The site on this HAD domain-containing protein from Candidatus Methylopumilus planktonicus poses a problem of mixed chemistry. Aromatic rings lie among charged and polar side chains on a helical surface and its flanking loops, and a binder has to cover them without paying too much to displace water.

Target sequence: MKAKYLFLDFDGVLHSSLCADNDRFSKVNLLSQAFISSPCQIIISSSWRFQFTLDQMKKMLPVNISNLIIDVTGDAITAEYARYFEIKQWLTNKQKPFADWMAIDDSVNEFPPDCPNLIATKSSQGITKDQIIELKQWLD

Starting nanobody (VHH): QVQLQESGGGLVQAGGSLRLSCAASGSIGRRYVVTWYRQAPGKQREWVATMLSPRLINYASSVEGRFTLSRDNAKNTVYLQMNSLKPEDTAVYYCNLQDEDGSYWGQGTQVTVSS

Predicted structure:
């Protein structure tokens, strides 16, 4: 049984990037449904990692998600496809460069074109049931 | 058993160039990631560059524009071309190769840049 790694963005994923403060994390309950029978290990790839500690971010999330969170990605990389490189560098540093992984992210231009490891959201919506279907297919 | 051999280090004056090689002997997987690190005396090991694939390469800001990774598939060898060398580049340079089966290290090669 091989571990599955999910790289999770916040803005444009767990809520609309245009949302009011009161609507932050409005999509979290939709996301948590995917993990009921098929858990994975979550790494936070969000820029929130530069403003908050791992423990602070875990406290912002419901326990069934925060219990799956094991780490954050490292320092920002200034490069083409920066988010993809940040993810791959984390995997390489853990000596798992070819592990089974997916990202949920709205910043499509930060990944290579047609990246098979990206579940893309629209920034204005965050995750929808369509992305949950993609996520569940990967978790199966 | 995979063995890595770094070579190409030496003494060079500031502004000069060196090309480091990391040659793999033995059976490596079809996909692999190569990372170069360097370590100056008394300092922590510093990340230099990572080649995720021949077209997906990232460099530390301190070396970007001066160093270039490439690979020769026929020779199972990765090259680090180092141009416009500075005294601050003085270090032992280490090559790490990771495939699906493991992580492999070379012994290191000394680069010394005199002012």
């Amino acid at each position: 049984m091989k571990a599955k790694y999910l790289f999770l963005d916040f803005d444009g994923v767990l809520h609309s990037s245009l949302c009011a403060d009161n609507d932050r994390f409005s999509k979290v309950n939709l996301l948590s449904q995917a993990f009921i029978s098929s858990p994975c290990q979550i790494i936070i790839s969000s820029s929130w990692r530069f403003q908050f500690t791992l423990d602070q971010m875990k406290k912002m999330l419901p326990v069934n998600i925060s219990n799956l969170i094991i780490d954050v990605t490292g320092d920002a990389i200034t490069a083409e496809y920066a988010r993809y490189f940040e993810i791959k560098q984390w995997l390489t540093n853990k000596q798992k460069p070819f592990a089974d992984w997916m990202a949920i992210d709205d910043s499509v231009n930060e990944f290579p074109p047609d990246c098979p490891n990206l579940i893309a959201t629209k920034s204005s919506q965050g995750i929808t049931k369509d992305q949950i279907i993609e996520l569940k297919q990967w978790l199966d | 058993q995979v063995q890595l051999q770094e070579s190409g280090g030496g003494l060079v004056q500031a502004g000069g160039s060196l090309r480091l090689s990391c040659a793999a002997s033995g059976s490596i997987g079809r996909r692999y990631v190569v990372t170069w690190y360097r370590q100056a005396p008394g300092k922590q090991r510093e990340w230099v560059a990572t080649m995720l694939s021949p077209r997906l390469i990232n460099y530390a800001s301190s070396v970007e524009g001066r160093f270039t990774l490439s690979r020769d598939n026929a020779k199972n060898t990765v090259y680090l071309q180092m141009n416009s060398l500075k005294p601050e580049d003085t270090a032992v340079y280490y090559c790490n190769l990771q495939d699906e089966d493991g992580s492999y290290w070379g012994q290191g090669t000394q680069v010394t840049v005199s002012s």

Residues are numbered sequentially along each chain, not by an antibody scheme. All structures and outcomes are computational predictions, assessed at the interface rather than measured. Each candidate is compared with its parent, the best design so far.

## Candidate 1: positions 35 and 100

Binder threonine 35 changes to histidine in CDR1, and glutamate 100 to phenylalanine in CDR3. Thr35 grazes target Thr92, while Glu100 rests on target Phe98. The pair is expected to reduce affinity sharply. No reliable binding pose emerges, so contacts cannot show which substitution is responsible.

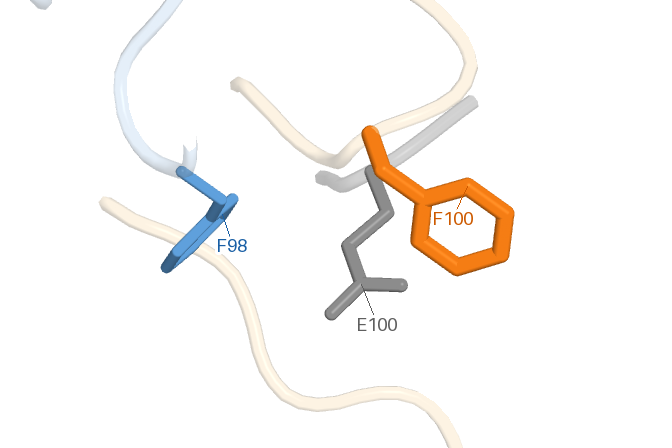
Glutamate 100 to phenylalanine, overlaid on the parent's pose near target Phe98, with the old side chain gray, the new one orange and target residues blue. Dashes in these pictures mark polar contacts in a single prediction; a bond that most other predictions lack is treated as absent in the text.

## Candidate 2: position 31

The substitution is arginine 31 to asparagine in CDR1, where the arginine lies against target Phe98. It is expected to reduce affinity, and the binder's placement becomes uncertain. Asparagine may be too short to cover the ring as arginine does.

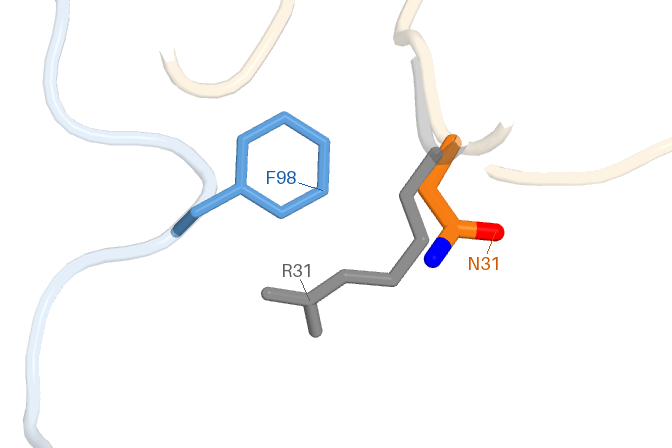
Arginine 31 to asparagine, beside target Phe98.

## Candidate 3: positions 50 and 57

In CDR2, threonine 50 changes to leucine and isoleucine 57 to valine. Thr50 hydrogen-bonds to target Gln89, and Ile57 only brushes target Phe85. This candidate is expected to enhance affinity and becomes the parent.

Leu50 packs against Gln89 in place of the hydrogen bond, Val57 stays marginal, and binder Val33 gains contact with target Phe98. Nonpolar packing may be worth more here than a bond that competes with water, though neither substitution is tested alone.

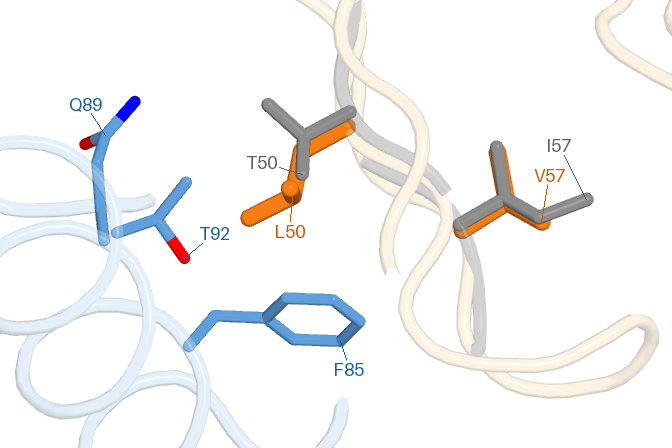
Threonine 50 to leucine and isoleucine 57 to valine, with target Phe85, Gln89 and Thr92.

## Candidate 4: positions 31 and 56

Arginine 31 goes to methionine, and CDR2 leucine 56 to tryptophan. Arg31 covers target Phe98, while Leu56 sits against target Tyr81 and Phe85. Together the substitutions are expected to reduce affinity greatly. The complex cannot be modelled with confidence; crowding by tryptophan and loss of arginine's flat, charged tip are both possible causes.

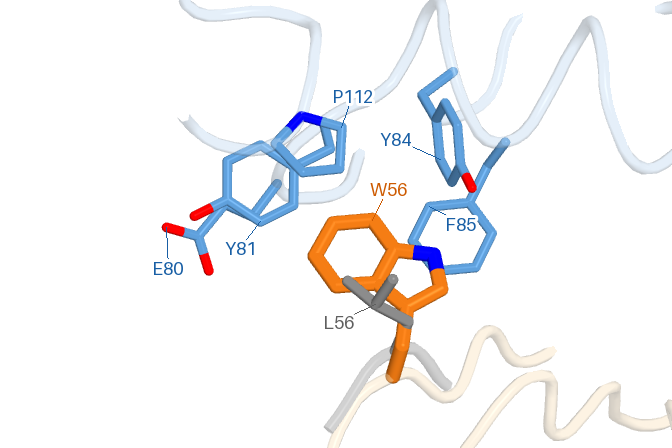
Leucine 56 to tryptophan, overlaid on the parent's pose near target Tyr81, Tyr84 and Phe85.

## Candidate 5: positions 31, 58 and 98

This candidate takes arginine 31 to tyrosine, asparagine 58 to valine and glutamine 98 to asparagine. Arg31 meets target Phe98, and Asn58 in CDR2 meets target Phe85. Binder Gln98, in CDR3, hydrogen-bonds to the backbone of target Thr92 and touches Pro97. The combination is expected to reduce affinity severely. Without a dependable pose, the loss cannot be traced to any one position.

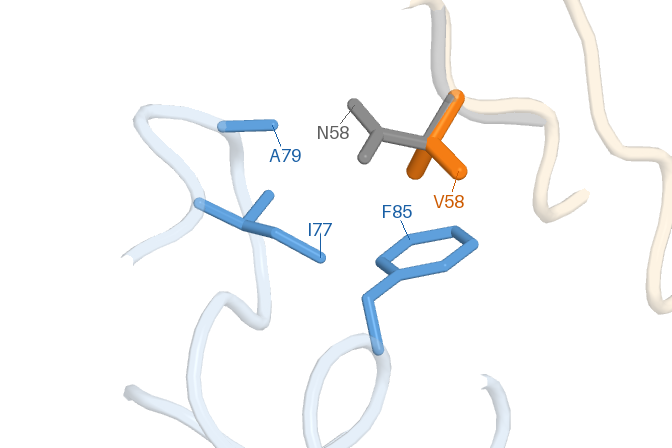
Asparagine 58 to valine, overlaid on the parent's pose near target Ile77, Ala79 and Phe85.

## Candidate 6: position 32

Tyrosine 32 to phenylalanine removes a hydroxyl from a CDR1 residue that skims target Phe98. Affinity is expected to stay about the same, and the parent is kept. Phe32 is equally peripheral, suggesting that the hydroxyl contributes little.

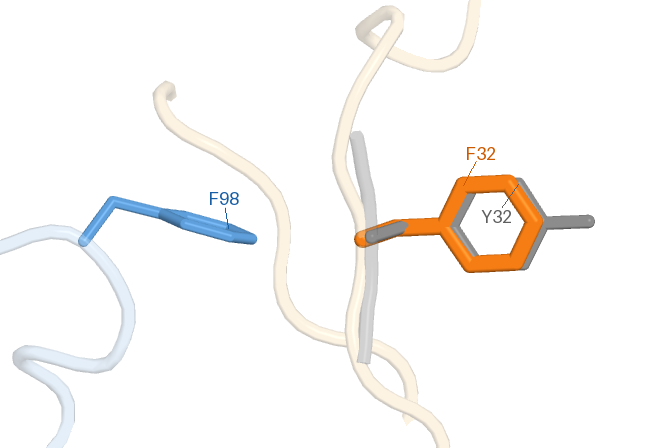
Tyrosine 32 to phenylalanine, beside target Phe98.

## Candidate 7: positions 52, 58 and 98

The substitutions are leucine 52 to aspartate, asparagine 58 to tryptophan and glutamine 98 to valine. Leu52, in CDR2, lies against target Tyr84, Phe85 and Lys88. Asn58 touches Phe85, and Gln98 engages target Pro97 and the Thr92 backbone. The set is expected to enhance affinity and is carried forward.

Asp52 forms a hydrogen bond with Tyr84 and a salt bridge with Lys88. Trp58 spans target Ile77 and Phe85, while Val98 keeps Pro97 but gives up the backbone bond. Binder Trp47, Leu50 and Leu56 also gain packing. Either the new polar pairing or the wider nonpolar coverage could explain the gain.

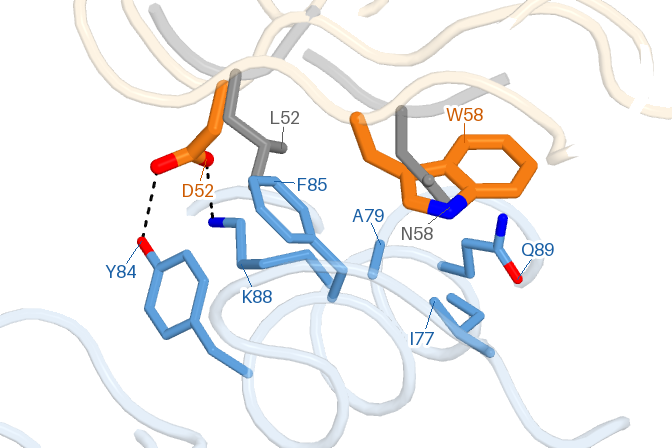
Leucine 52 to aspartate and asparagine 58 to tryptophan, with target Ile77, Tyr84, Phe85 and Lys88.

## Candidate 8: positions 31 and 100

Arginine 31 to tyrosine and glutamate 100 to aspartate replace binder residues that both lean on target Phe98. The result is expected to reduce affinity.

Both replacements still reach that ring, so local contacts do not explain the loss. Farther away, binder Trp47 trades target Gln89 and Thr92 for Phe85, and Asp52 loses its packing against target Tyr84. The binder may settle less favorably, despite a new hydrogen bond from Trp58 to the target Glu80 backbone.

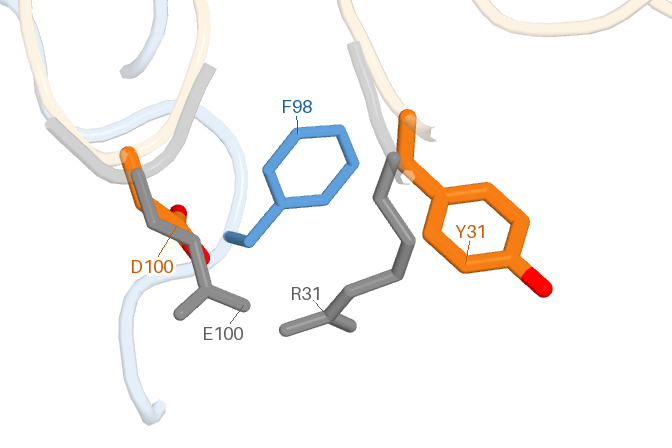
Glutamate 100 to aspartate and arginine 31 to tyrosine, around target Phe98.

## Candidate 9: positions 32 and 58

Tyrosine 32 changes to leucine, and tryptophan 58 to arginine. Tyr32 sits at the edge of target Phe98, whereas Trp58 covers target Ile77 and Phe85. This pairing is expected to reduce affinity greatly, and it yields no trustworthy pose. A charge may be poorly suited to that nonpolar patch, although Leu32 could also disturb CDR1.

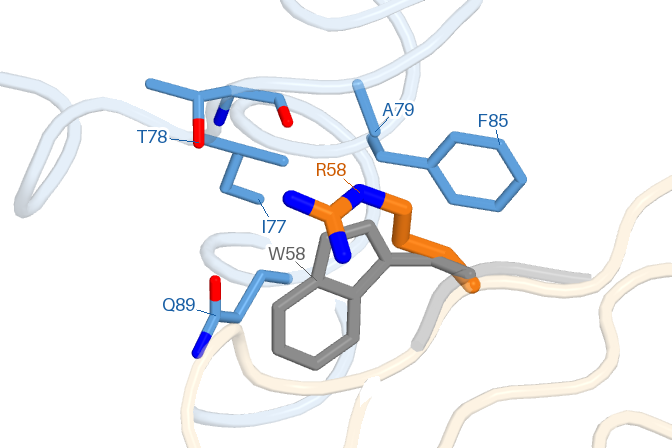
Tryptophan 58 to arginine, with target Ile77, Ala79 and Phe85.

## Candidate 10: positions 50 and 52

Leucine 50 to threonine and aspartate 52 to leucine restore starting residues. Leu50 contacts target Phe85 and Gln89, and Asp52 bonds with target Tyr84 and Lys88. The double reversion is expected to reduce affinity sharply.

Thr50 recovers its hydrogen bond to Gln89, but Leu52 only grazes target Lys88 and Phe98, and binder Leu56 loses target Tyr81 and Tyr84. CDR2 appears to slip off the aromatic patch in this combination.

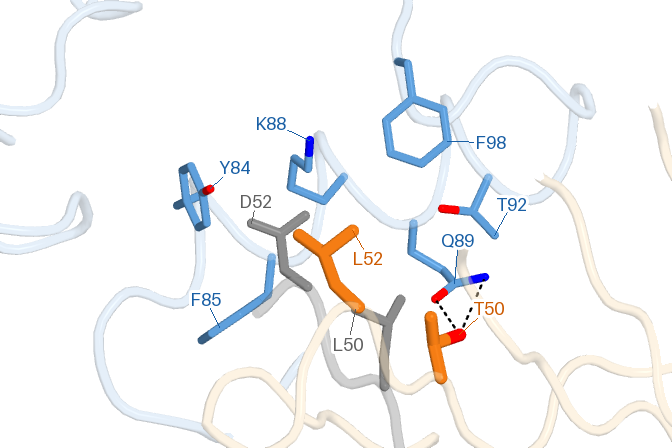
Leucine 50 to threonine and aspartate 52 to leucine, with target Tyr84, Phe85, Lys88 and Gln89.

## Candidate 11: positions 53 and 58

Within CDR2, serine 53 goes to threonine and tryptophan 58 to alanine. Ser53 has no persistent partner, while Trp58 rests on target Ile77 and Phe85. These substitutions are expected to enhance affinity, and both enter the parent.

Thr53 also lacks a steady contact, and Ala58 retains Phe85. Binder Val33 and Val98 now reach target Thr92, while Trp47 leaves it and Gln89. Less bulk at position 58 may let the binder seat better, but Thr53 could contribute through loop shape.

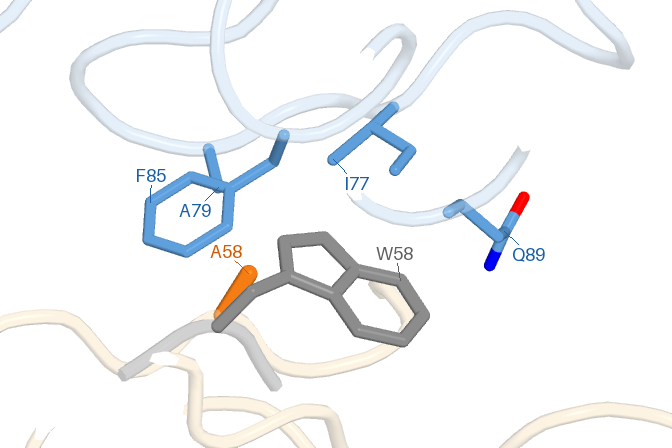
Tryptophan 58 to alanine, with target Ile77, Ala79, Phe85 and Gln89.

## Candidate 12: position 52

Aspartate 52 changes to leucine, this time alone. The aspartate hydrogen-bonds to target Tyr84 and forms a salt bridge with target Lys88. The substitution is expected to enhance affinity and is kept.

Leu52 packs against Tyr84, Phe85 and Lys88, although binder Val33 and Leu56 shed some contacts. Leucine probably suits the rings and lysine's hydrocarbon stem while avoiding the cost of dehydrating a carboxylate. The contrast with candidate 10 suggests that this fit depends on its neighbors, now Leu50, Thr53 and Ala58.

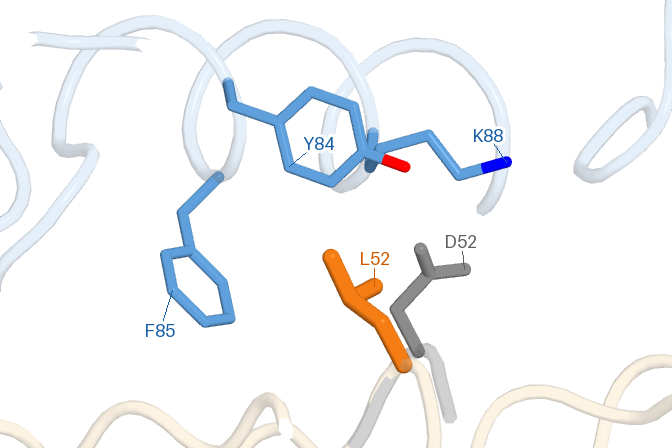
Aspartate 52 to leucine, with target Tyr84, Phe85 and Lys88.

## Candidate 13: positions 30, 31 and 98

Arginine 30 goes to serine, arginine 31 to lysine and valine 98 to tyrosine. Arg30 makes no lasting contact, Arg31 lies on target Phe98, and Val98 meets target Thr92 and Pro97. The trio is expected to reduce affinity severely. The pose is unresolved, so crowding by tyrosine is only one possible explanation.

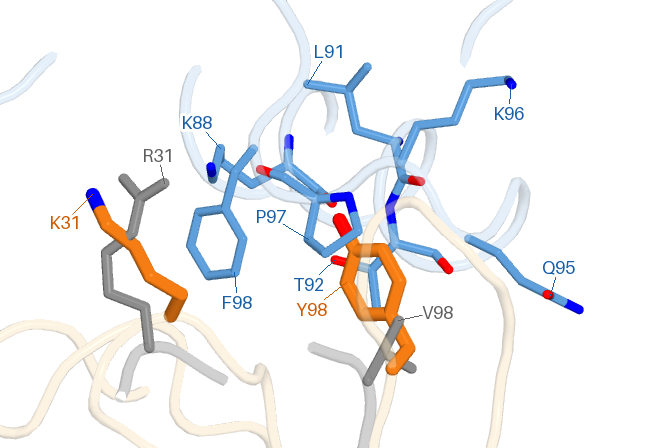
Valine 98 to tyrosine and arginine 31 to lysine, overlaid on the parent's pose near target Thr92, Pro97 and Phe98.

## Candidate 14: position 58

Alanine 58 to isoleucine enlarges a side chain that touches target Phe85. On its own, it is expected to reduce affinity greatly.

Ile58 reaches target Ile77 and Ala79 as well as Phe85, but binder Trp47 loses Ile77 and Leu56 loses target Tyr81. Since an earlier parent accommodates tryptophan here, size alone is an incomplete explanation. Branching next to the backbone may push neighboring residues out of position.

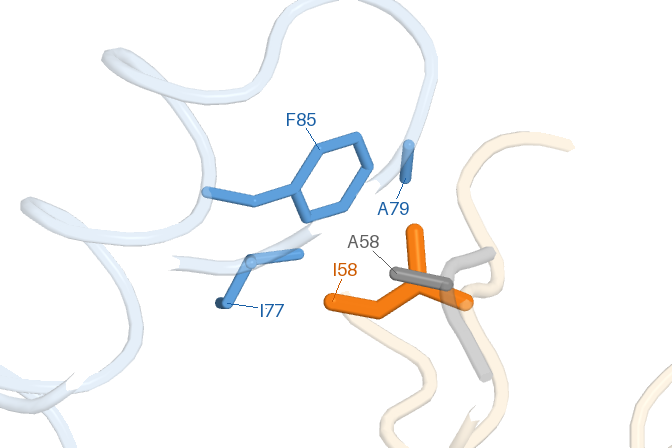
Alanine 58 to isoleucine, with target Ile77, Ala79 and Phe85.

## Candidate 15: positions 33 and 103

Valine 33 changes to leucine in CDR1, and serine 103 to asparagine in CDR3. The original residues contact target Thr92 and Gln95, respectively. This candidate is expected to reduce affinity sharply and has no convincing pose. Both replacements are larger, so either may exceed the available space.

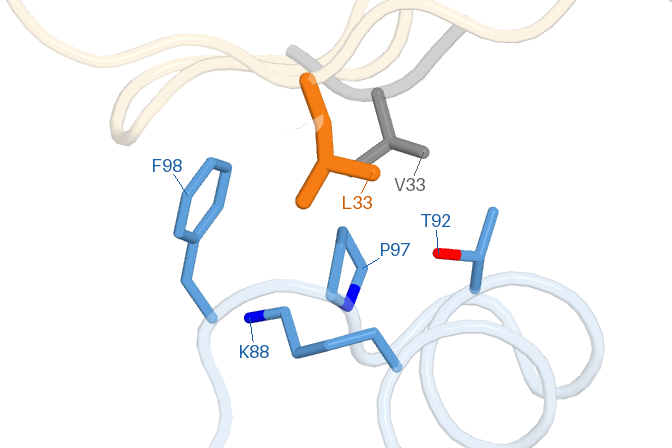
Valine 33 to leucine, with target Lys88, Thr92, Pro97 and Phe98.

## Candidate 16: positions 50 and 52

Leucine 50 and leucine 52 both change to tyrosine. Between them, the leucines cover target Tyr84, Phe85, Lys88 and Gln89. The exchange is expected to reduce affinity.

Tyr50 adds hydrogen bonds to target Thr92 and the Lys88 backbone. However, Tyr52 leaves Tyr84 and Phe85 for target Phe98, and binder Leu56 trades target Tyr81 for Tyr84. The added bonds apparently do not repay the disturbed packing.

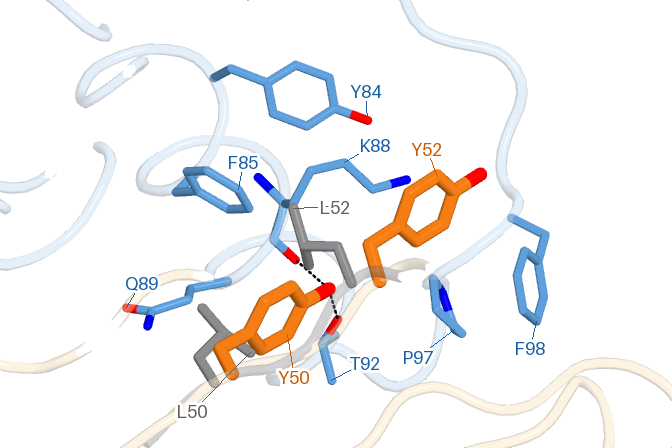
Leucine 50 to tyrosine and leucine 52 to tyrosine, with target Tyr84, Phe85, Lys88, Thr92 and Phe98.

## What the predictions favor

Candidate 12 is the best design overall. It has a confidently modelled interface, and its substitutions to Leu50, Thr53, Val57, Ala58 and Val98 are together expected to enhance affinity greatly over the start.

Final sequence: QVQLQESGGGLVQAGGSLRLSCAASGSIGRRYVVTWYRQAPGKQREWVALMLTPRLVAYASSVEGRFTLSRDNAKNTVYLQMNSLKPEDTAVYYCNLVDEDGSYWGQGTQVTVSS

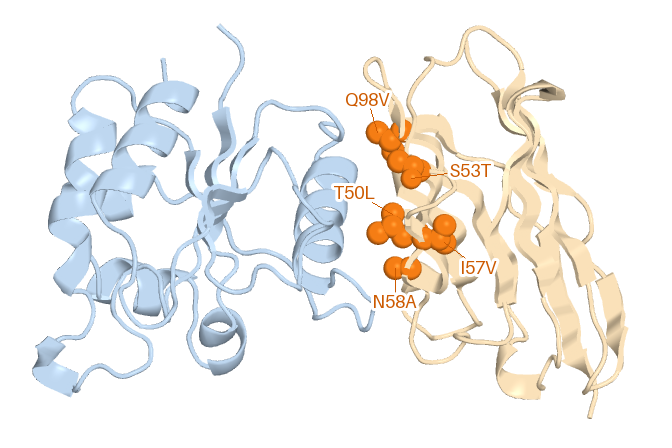
The final complex, with the target pale blue, the binder pale orange and side chains that differ from the start as orange spheres.

The predictions favor a moderately sized aliphatic surface around target Phe85. Binder Leu50, Leu52, Leu56 and Ala58 all meet that ring, and the leucines extend to target Tyr81, Tyr84, Lys88 and Gln89. Single substitutions support leucine over aspartate at 52 and alanine over isoleucine at 58, given these neighbors.

At target Phe98, they favor keeping the long side chains of binder Arg31 and Glu100, with direct evidence only for the arginine. Compact Val33 and Val98 cover target Thr92, and small Ser103 meets target Gln95. From the framework, Tyr37 hydrogen-bonds to target Asn93 and Trp47 rests on target Ile77.

The predictions argue against branching near the backbone at 58 and, more tentatively because the substitutions come in groups, against aromatic rings at 50, 52, 56, 98 or 100. They favor preserving the fit of the whole surface over adding a hydrogen bond or salt bridge at its expense.